Engineer: A phenylalanine sits on a helix in this site, right beside a lysine. The target is a GGDEF domain-containing protein from Methylomonas, possibly just one domain of it: MDIDRFKRINDSYGHIIGDNVIKFVASLMCQFAFPHHHVARYGGEELAIIMPDTTLEEAREICENIRAAMEKSHLRRKANNEVIGIVTISIGIARLQCGENVENFIIRADKALYQAKENGRNRVVC

The starting design is an 89-residue minibinder: EEIKELDKNQTEEEVKKILEKLGYKEDENYPPLEIYKRSDGKESYMLNYIKKDKKYKKPIELMAFYDENGKLLAATLVKDDKFYKLKLN

Predicted starting complex, target first:
């Protein structure tokens, strides 16, 4: 999962605001995820959900709900009313295959994420 | 993940007192982030707290979400880049 145009946010509003946006997105992920799912920051601007005991259809629905909720959220800094606006996310999903190592699993999810960005961002790709 | 003393509808002051007893302090580097939803007209905001804990490489972070009346809605805990939804009573 990756925040669309995140470098632009950091360049326009600074890293402090960019970090707050990441924290908000991660909190949305936690709200929609099942209690047995794991949400983590996977690098400077990437977020991940590990979804044990979850079908691909369930994972797709959860991710779409997160994407839609993020699209509907309007952000601003309370202190000075600086409007950040709408920030969207792109999501790649992969389901672990029998006998697959972790590296290949992550690569497939990353390819799906790349495809979501290439297809116009603000979308979920399996 | 749970902090037993945190409950829905607590005020910012009540939450601050609870968190201070547990070793948290408000993170002065992160001003409040306001979240407003266009479709329902409701607003919320997020405050950040931190606690230094030798068990972890980074300070533990807590994000508290409040409604427009300053009442606690939700909270998220961060431990070494892992995010946990806090259960509120």
């Amino acid at each position: 999962m990756d925040i669309d145009r995140f470098k632009r946010i950091n360049d326009s509003y600074g890293h402090i605001i960019g970090d707050n946006v990441i924290k908000f997105v991660a909190s949305l992920m936690c709200q929609f995820a099942f209690p047995h799912h794991h949400v983590a920051r996977y690098g400077g601007e990437e977020l991940a959900i590990i979804m044990p005991d979850t079908t691909l259809e369930e994972a797709r629905e959860i991710c779409e709900n997160i994407r839609a909720a993020m699209e509907k959220s309007h952000l601003r800094r309370k202190a000075n009313n600086e409007v950040i606006g709408i920030v969207t996310i792109s999501i790649g999903i992969a389901r672990l295959q029998c006998g697959e190592n972790v590296e290949n699993f992550i690569i497939r999810a990353d390819k799906a994420l790349y495809q979501a960005k290439e297809n116009g961002r603000n979308r979920v790709v399996c | 993940e749970e902090i037993k003393e945190l409950d829905k509808n607590q005020t910012e002051e009540e939450v601050k007192k609870i968190l201070e007893k547990l070793g948290y302090k408000e993170d002065e580097n992160y001003p409040p982030l306001e979240i407003y939803k266009r479709s329902d007209g409701k607003e919320s905001y997020m405050l950040n707290y931190i606690k230094k804990d030798k068990k972890y490489k980074k300070p533990i972070e807590l994000m508290a979400f409040y409604d427009e009346n300053g009442k606690l809605l939700a909270a998220t805990l961060v431990k070494d880049d892992k995010f946990y939804k806090l259960k509120l009573n």

Analyst: Those are the target's Phe24 and Lys23. The binder covers their helix and pairs its backbone with target strands around Val39 and Arg76. Every structure and binding effect here is predicted by computation rather than measured. Each design is compared with the reference, the best so far.

Engineer: Binder Tyr84, in strand 5, only grazes target Cys30. Should I expect Y84W to leave binding intact, or change it?

Analyst: Leave it intact, by prediction, so the reference stays. Tryptophan also only grazes Cys30, and its larger ring apparently finds little to pack against.

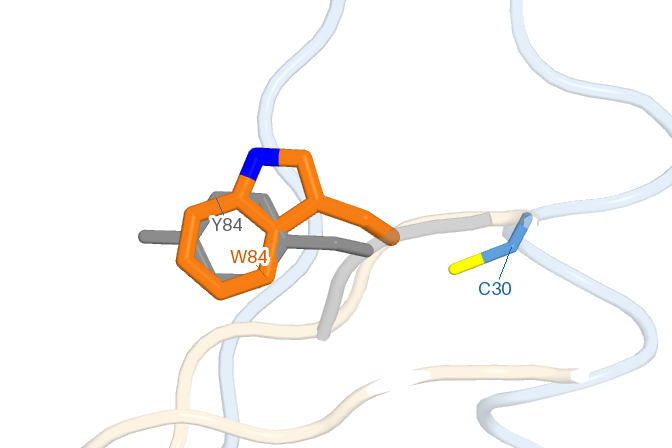
Y84W near target Cys30, with the old side chain gray, the new one orange and the target blue. Each close-up shows one of several predicted models, with close polar atoms joined by dashes; the description keeps to bonds found in a majority of the models.

Engineer: In binder strand 1, Leu33 rests on target Asn20, and Ile35 on target Phe24 and Leu75. I claim L33I with I35A binds better. Agree or disagree?

Analyst: Disagree; it is predicted to bind worse. Ile33 adds target Val21 and Leu75, but Ala35 loses Phe24 and hardly reaches Leu75. A methyl probably leaves that hydrophobic patch poorly covered, though neither mutation is tested alone.

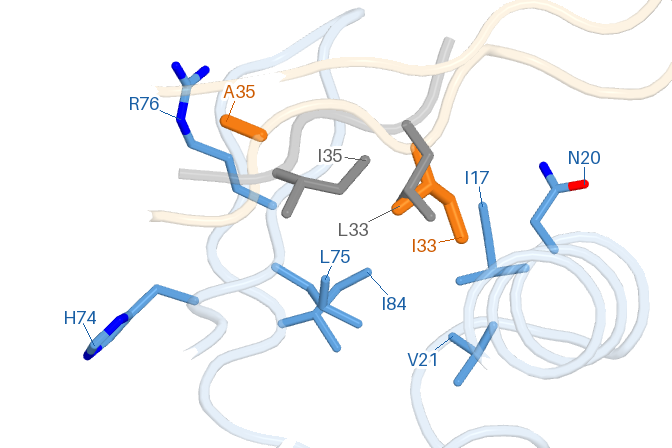
L33I and I35A, with target residues including Asn20, Val21, His74 and Leu75.

Engineer: Binder Thr76, in strand 4, touches and hydrogen-bonds to target Ser27. Does T76S disrupt association?

Analyst: No, modelled association is about the same, and threonine stays. Serine loses the packing but keeps the hydrogen bond, suggesting that threonine's methyl adds little.

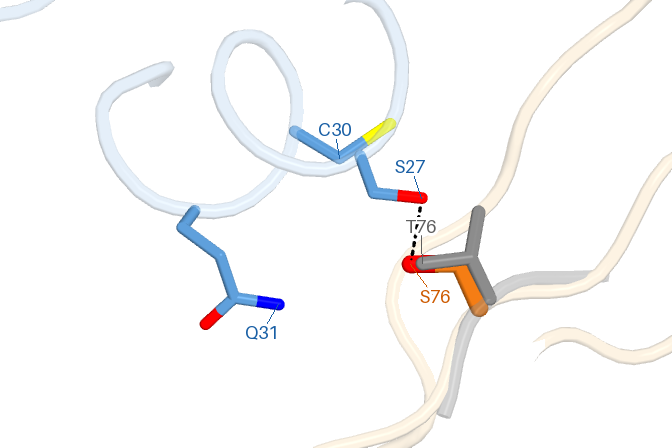
T76S with target Ser27, Cys30 and Gln31.

Engineer: Binder Met63, in strand 3, lies against target Lys23. The binder's loop residue Asp81 meets target Arg41 through packing and a backbone hydrogen bond. Should M63Q with D81F preserve binding, or change it?

Analyst: Change it for the worse, the prediction says. The binder cannot be placed reliably, so there are no contacts to explain the loss or assign it to either mutation.

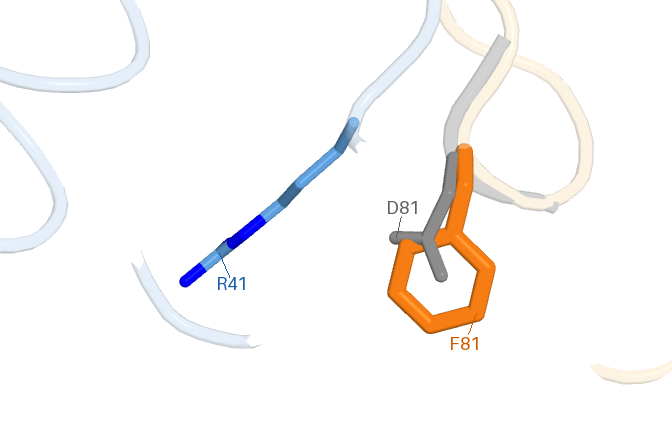
D81F with target Arg41.

Engineer: Binder Arg38, in a loop, leans on target His74, while binder Lys82, in strand 5, skims target Val39 and Ala40. Suppose I say R38M with K82R binds better.

Analyst: I disagree; predicted binding is about equal, and neither is kept. Met38 retains His74 and adds a backbone hydrogen bond with target Lys72, while Arg82 hydrogen-bonds to target His38. Such bonds may only repay the cost of displacing water.

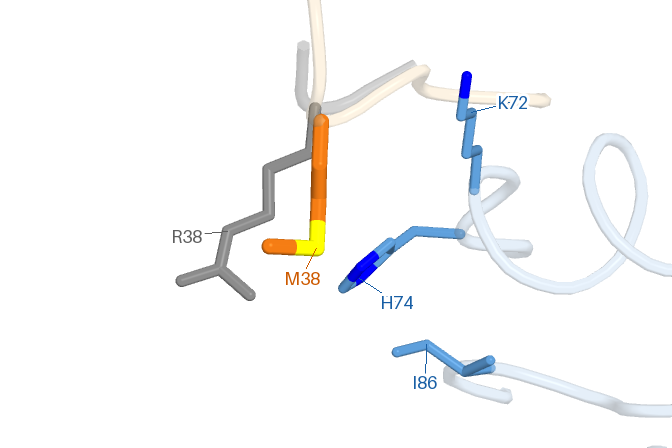
R38M with target Lys72, His74 and Ile86.

Engineer: Binder Glu34, in strand 1, contacts target Arg76 and Lys78, with a salt bridge and backbone pairing to Arg76. Binder Asp81 still sits against target Arg41. Does E34F with D81Q disrupt association?

Analyst: No, computed association is essentially unaffected, and the reference stands. Both positions keep their backbone bonds, and Phe34 lies against the same two residues. The salt bridge and the packing against Arg41 disappear, so both look dispensable here.

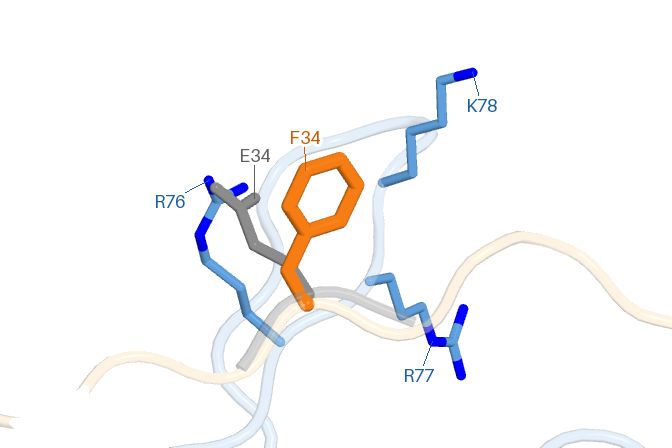
E34F with target Arg76, Arg77 and Lys78.

Engineer: E34A removes that same partner of target Arg76, and R38E replaces the arginine on target His74. Together, should they leave binding intact or change it?

Analyst: Change it for the better, as modelled, and this becomes the reference. Ala34 keeps the backbone pairing. Glu38 touches target Lys72 and His74, hydrogen-bonding to His74 and to the Lys72 backbone. That backbone bond also appears with Met38, without benefit. A likelier help is swapping a positive charge for a hydrogen-bond acceptor beside this basic strand, although Ala34 may contribute too.

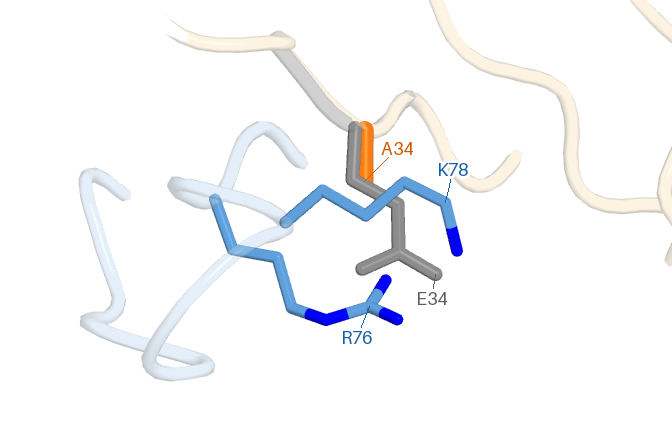
E34A with target Arg76 and Lys78.

Engineer: Binder Lys37, in strand 1, brushes target Lys72 and Ser73, and binder Met63 rests on target Lys23. My claim is that K37S with M63L binds better. Agreed?

Analyst: Agreed, it is predicted to bind better, and both carry forward. Ser37 only brushes Lys72, Leu63 keeps Lys23, and binder Met46 loses contact with that lysine. The contacts don't explain the gain. Less positive charge near Lys72 might help, as might leucine's lower flexibility.

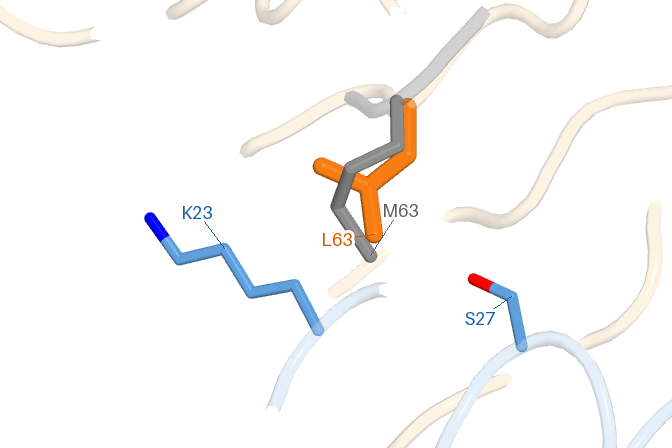
M63L with target Lys23 and Ser27.

Engineer: Binder Pro31, in a loop, hydrogen-bonds through its backbone to target Asn20. Binder Phe83, in strand 5, nestles among target Ala26, Val39, Ala40 and Arg41, pairing backbones with Val39. Does P31E with F83W disrupt association?

Analyst: Yes, predicted association weakens. Glu31 adds target Ile16, Ile17 and a salt bridge to Arg77, while Trp83 adds target Lys23 and Cys30. However, binder Tyr30 loses its hold on target Ile16 and Asp19. Proline may shape the loop that positions Tyr30, or tryptophan may fit less comfortably.

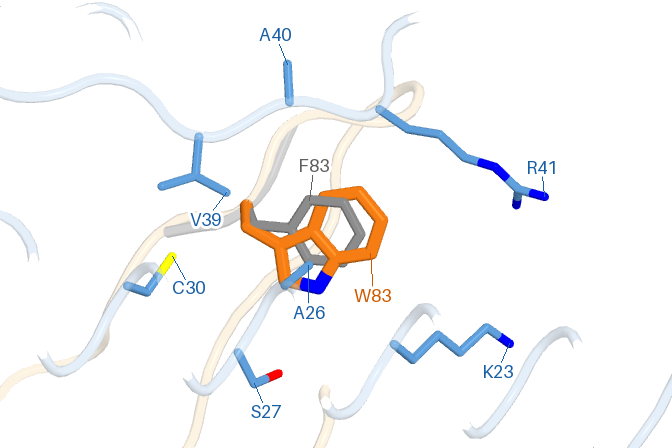
F83W with target residues including Lys23, Ala26, Cys30, Val39 and Arg41.

Engineer: The binder's loop residue Asn29 hardly reaches target Ile16, and its Lys82 still skims target Val39 and Ala40. I propose that N29K with K82V binds better. Do you agree?

Analyst: I agree; computed binding improves, making this the reference. Lys29 settles against Ile16, while Val82 remains peripheral. Binder Tyr30 gains a hydrogen bond to target Lys23, which binder Phe83 now touches too. Lysine's long carbon chain may suit Ile16, and valine may steady its strand, but their shares are unresolved.

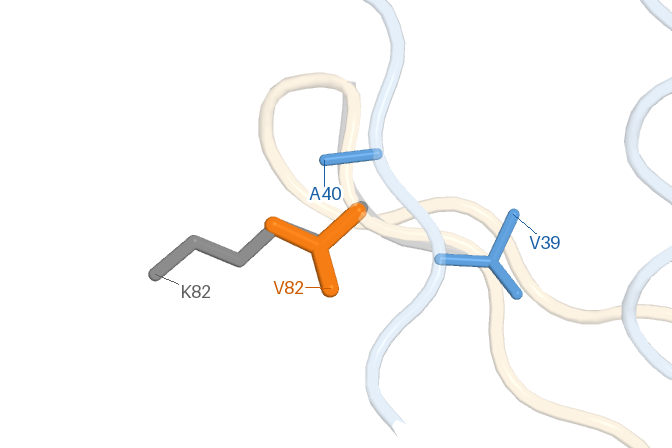
K82V with target Val39 and Ala40.

Engineer: Binder Ala34 lies against target Arg76 and Lys78, and binder Phe83 now spans target Lys23, Ala26 and Val39 through Arg41. Should I expect A34V with F83L to preserve binding, or change it?

Analyst: Expect a change for the worse. Val34 makes the same contacts as alanine, though binder Tyr45 loses target Lys78. Leu83 gains target Cys30 but gives up Lys23 and Arg41. Leucine plausibly bridges helix and strand less well than a flat ring, but valine could share the blame.

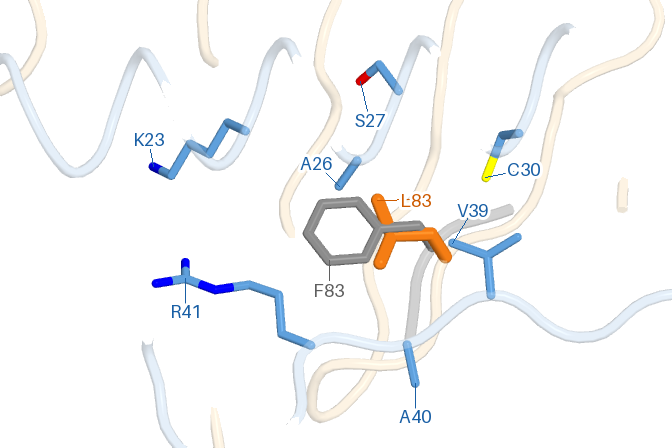
F83L with target residues including Lys23, Ala26, Cys30, Val39 and Arg41.

Engineer: A34T alters that same alanine beside target Arg76 and Lys78, and L63Q replaces the leucine on target Lys23. Does the pair disrupt association?

Analyst: Yes, modelled association suffers. Thr34 loses Lys78. Gln63 keeps Lys23 and hydrogen-bonds to target Ser27, but Lys23 loses its hydrogen bond with binder Tyr30 and its contact with binder Phe83. Both designs containing Gln63 fare worse, hinting that this position prefers a nonpolar side chain, though each carries another mutation.

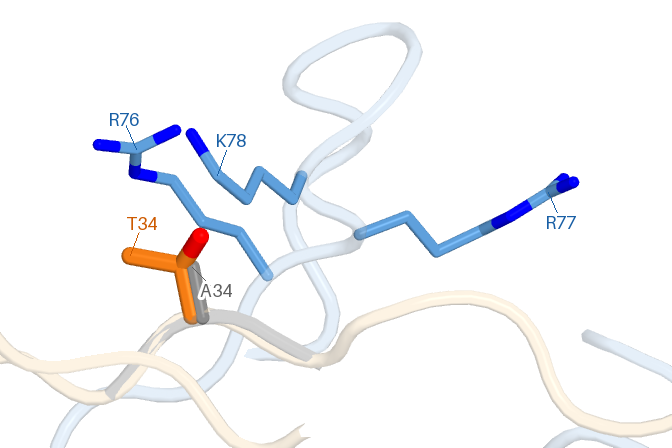
A34T with target Arg76, Arg77 and Lys78.

Engineer: Binder Asn9 sits in a loop, with no lasting target contact. Should N9G leave binding intact, or change it?

Analyst: Change it for the better, according to the prediction, and it joins the reference. Gly9 makes no lasting contact either, so the interface offers no explanation. Glycine may allow a more relaxed turn in the binder.

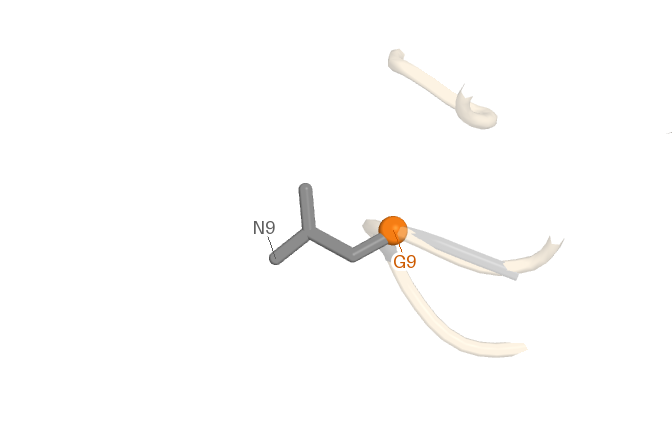
N9G, with no target residue near enough to draw.

Engineer: Binder Lys21, in helix 1, and binder Asp40, in a loop, also lack consistent target contacts. I claim K21S with D40T binds better. Agree or disagree?

Analyst: Disagree; expected binding is about equal, so neither carries forward. Neither new residue engages the target steadily, and these positions seem to tolerate small polar replacements.

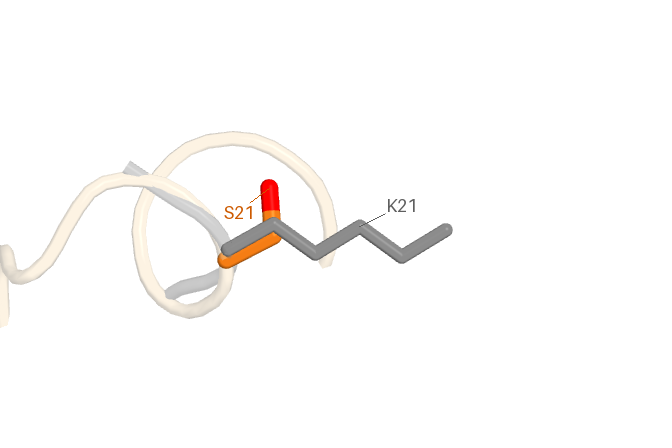
K21S, with no target residue within drawing range.

Engineer: Binder Tyr30 covers target Ile16, Asp19 and Asn20 from its loop, hydrogen-bonding to Asp19 and Lys23. Binder Lys85, in strand 5, touches target Gln31. Does Y30H with K85M disrupt association?

Analyst: Yes, association is predicted to weaken. His30 keeps Ile16 and Asn20 but loses the hydrogen bonds, while Met85 keeps Gln31 and adds target Cys30. Histidine probably cannot match the reach of tyrosine's hydroxyl, though a cost from Met85 remains possible.

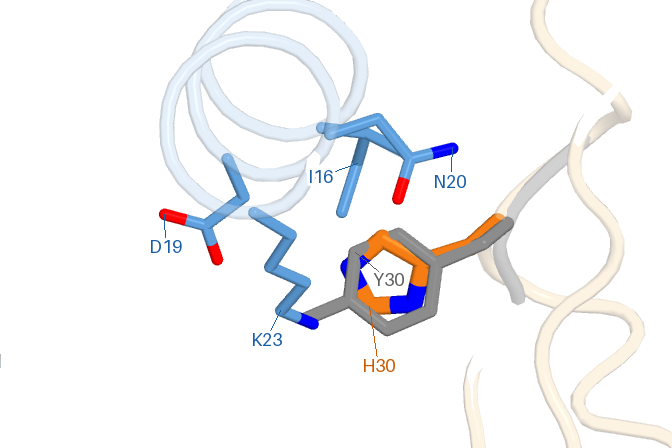
Y30H with target Ile16, Asp19, Asn20 and Lys23.

Engineer: Binder Phe65, in strand 3, presses against target Phe24 and Ser27, and binder Lys85 still meets target Gln31. Should F65Q with K85V leave binding intact, or change it?

Analyst: Change it, and predicted binding is far worse. Gln65 hydrogen-bonds to Gln31 but abandons Phe24 and Ser27, and Val85 shifts to target Cys30. Binder Thr76 also loses its hydrogen bond to Ser27. Losing aromatic packing against Phe24 is the likeliest cause, although the mutations are not separated.

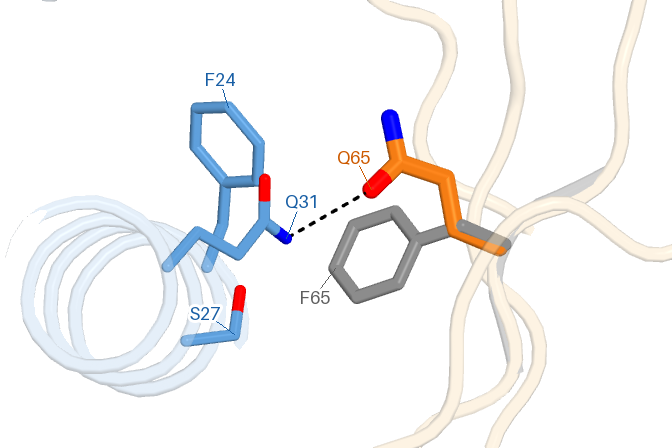
F65Q with target Phe24, Ser27 and Gln31.

Engineer: Which design is best overall?

Analyst: The one carrying N9G, N29K, E34A, K37S, R38E, M63L and K82V. It is predicted to bind far better than the start, with a confidently modelled interface: EEIKELDKGQTEEEVKKILEKLGYKEDEKYPPLAIYSESDGKESYMLNYIKKDKKYKKPIELLAFYDENGKLLAATLVKDDVFYKLKLN

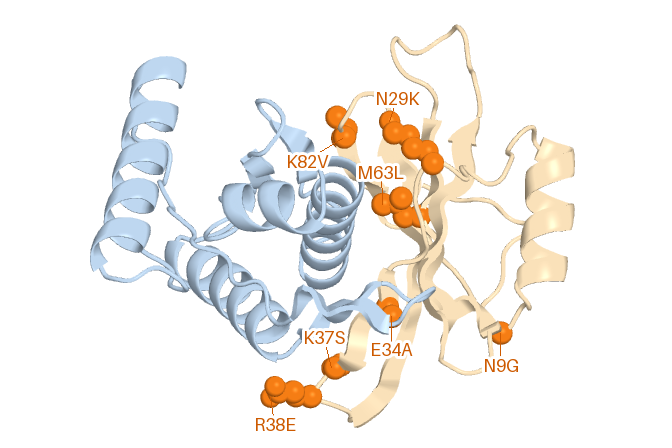
The final complex, with the target pale blue, the binder pale orange and side chains that differ from the start as orange spheres.

Engineer: What does this target want from a binder?

Analyst: The predictions favor backbone pairing on both sides of a well-covered helix. Binder positions 32, 34, 36 and 38 pair along the target from Lys78 to Lys72, and positions 81 and 83 pair with target Arg41 and Val39. Along the basic stretch, the favored binder has a small Ala34, a neutral Ser37 and an acidic Glu38.

Over the helix, they favor hydrophobic binder side chains: Ile35 and Phe65 on target Phe24, Leu63 along target Lys23, and Phe83 between helix and strand. Binder Tyr30 supplies both a ring and hydrogen bonds, with Pro31 beside it, and position 76 accepts either threonine or serine.

They disfavor designs that strip the cover from target Phe24, put glutamine at binder position 63, or replace binder Tyr30, Pro31 or Phe83. Those warnings all come from paired mutations, so each is tentative, but together they argue against trading established packing for an extra polar contact.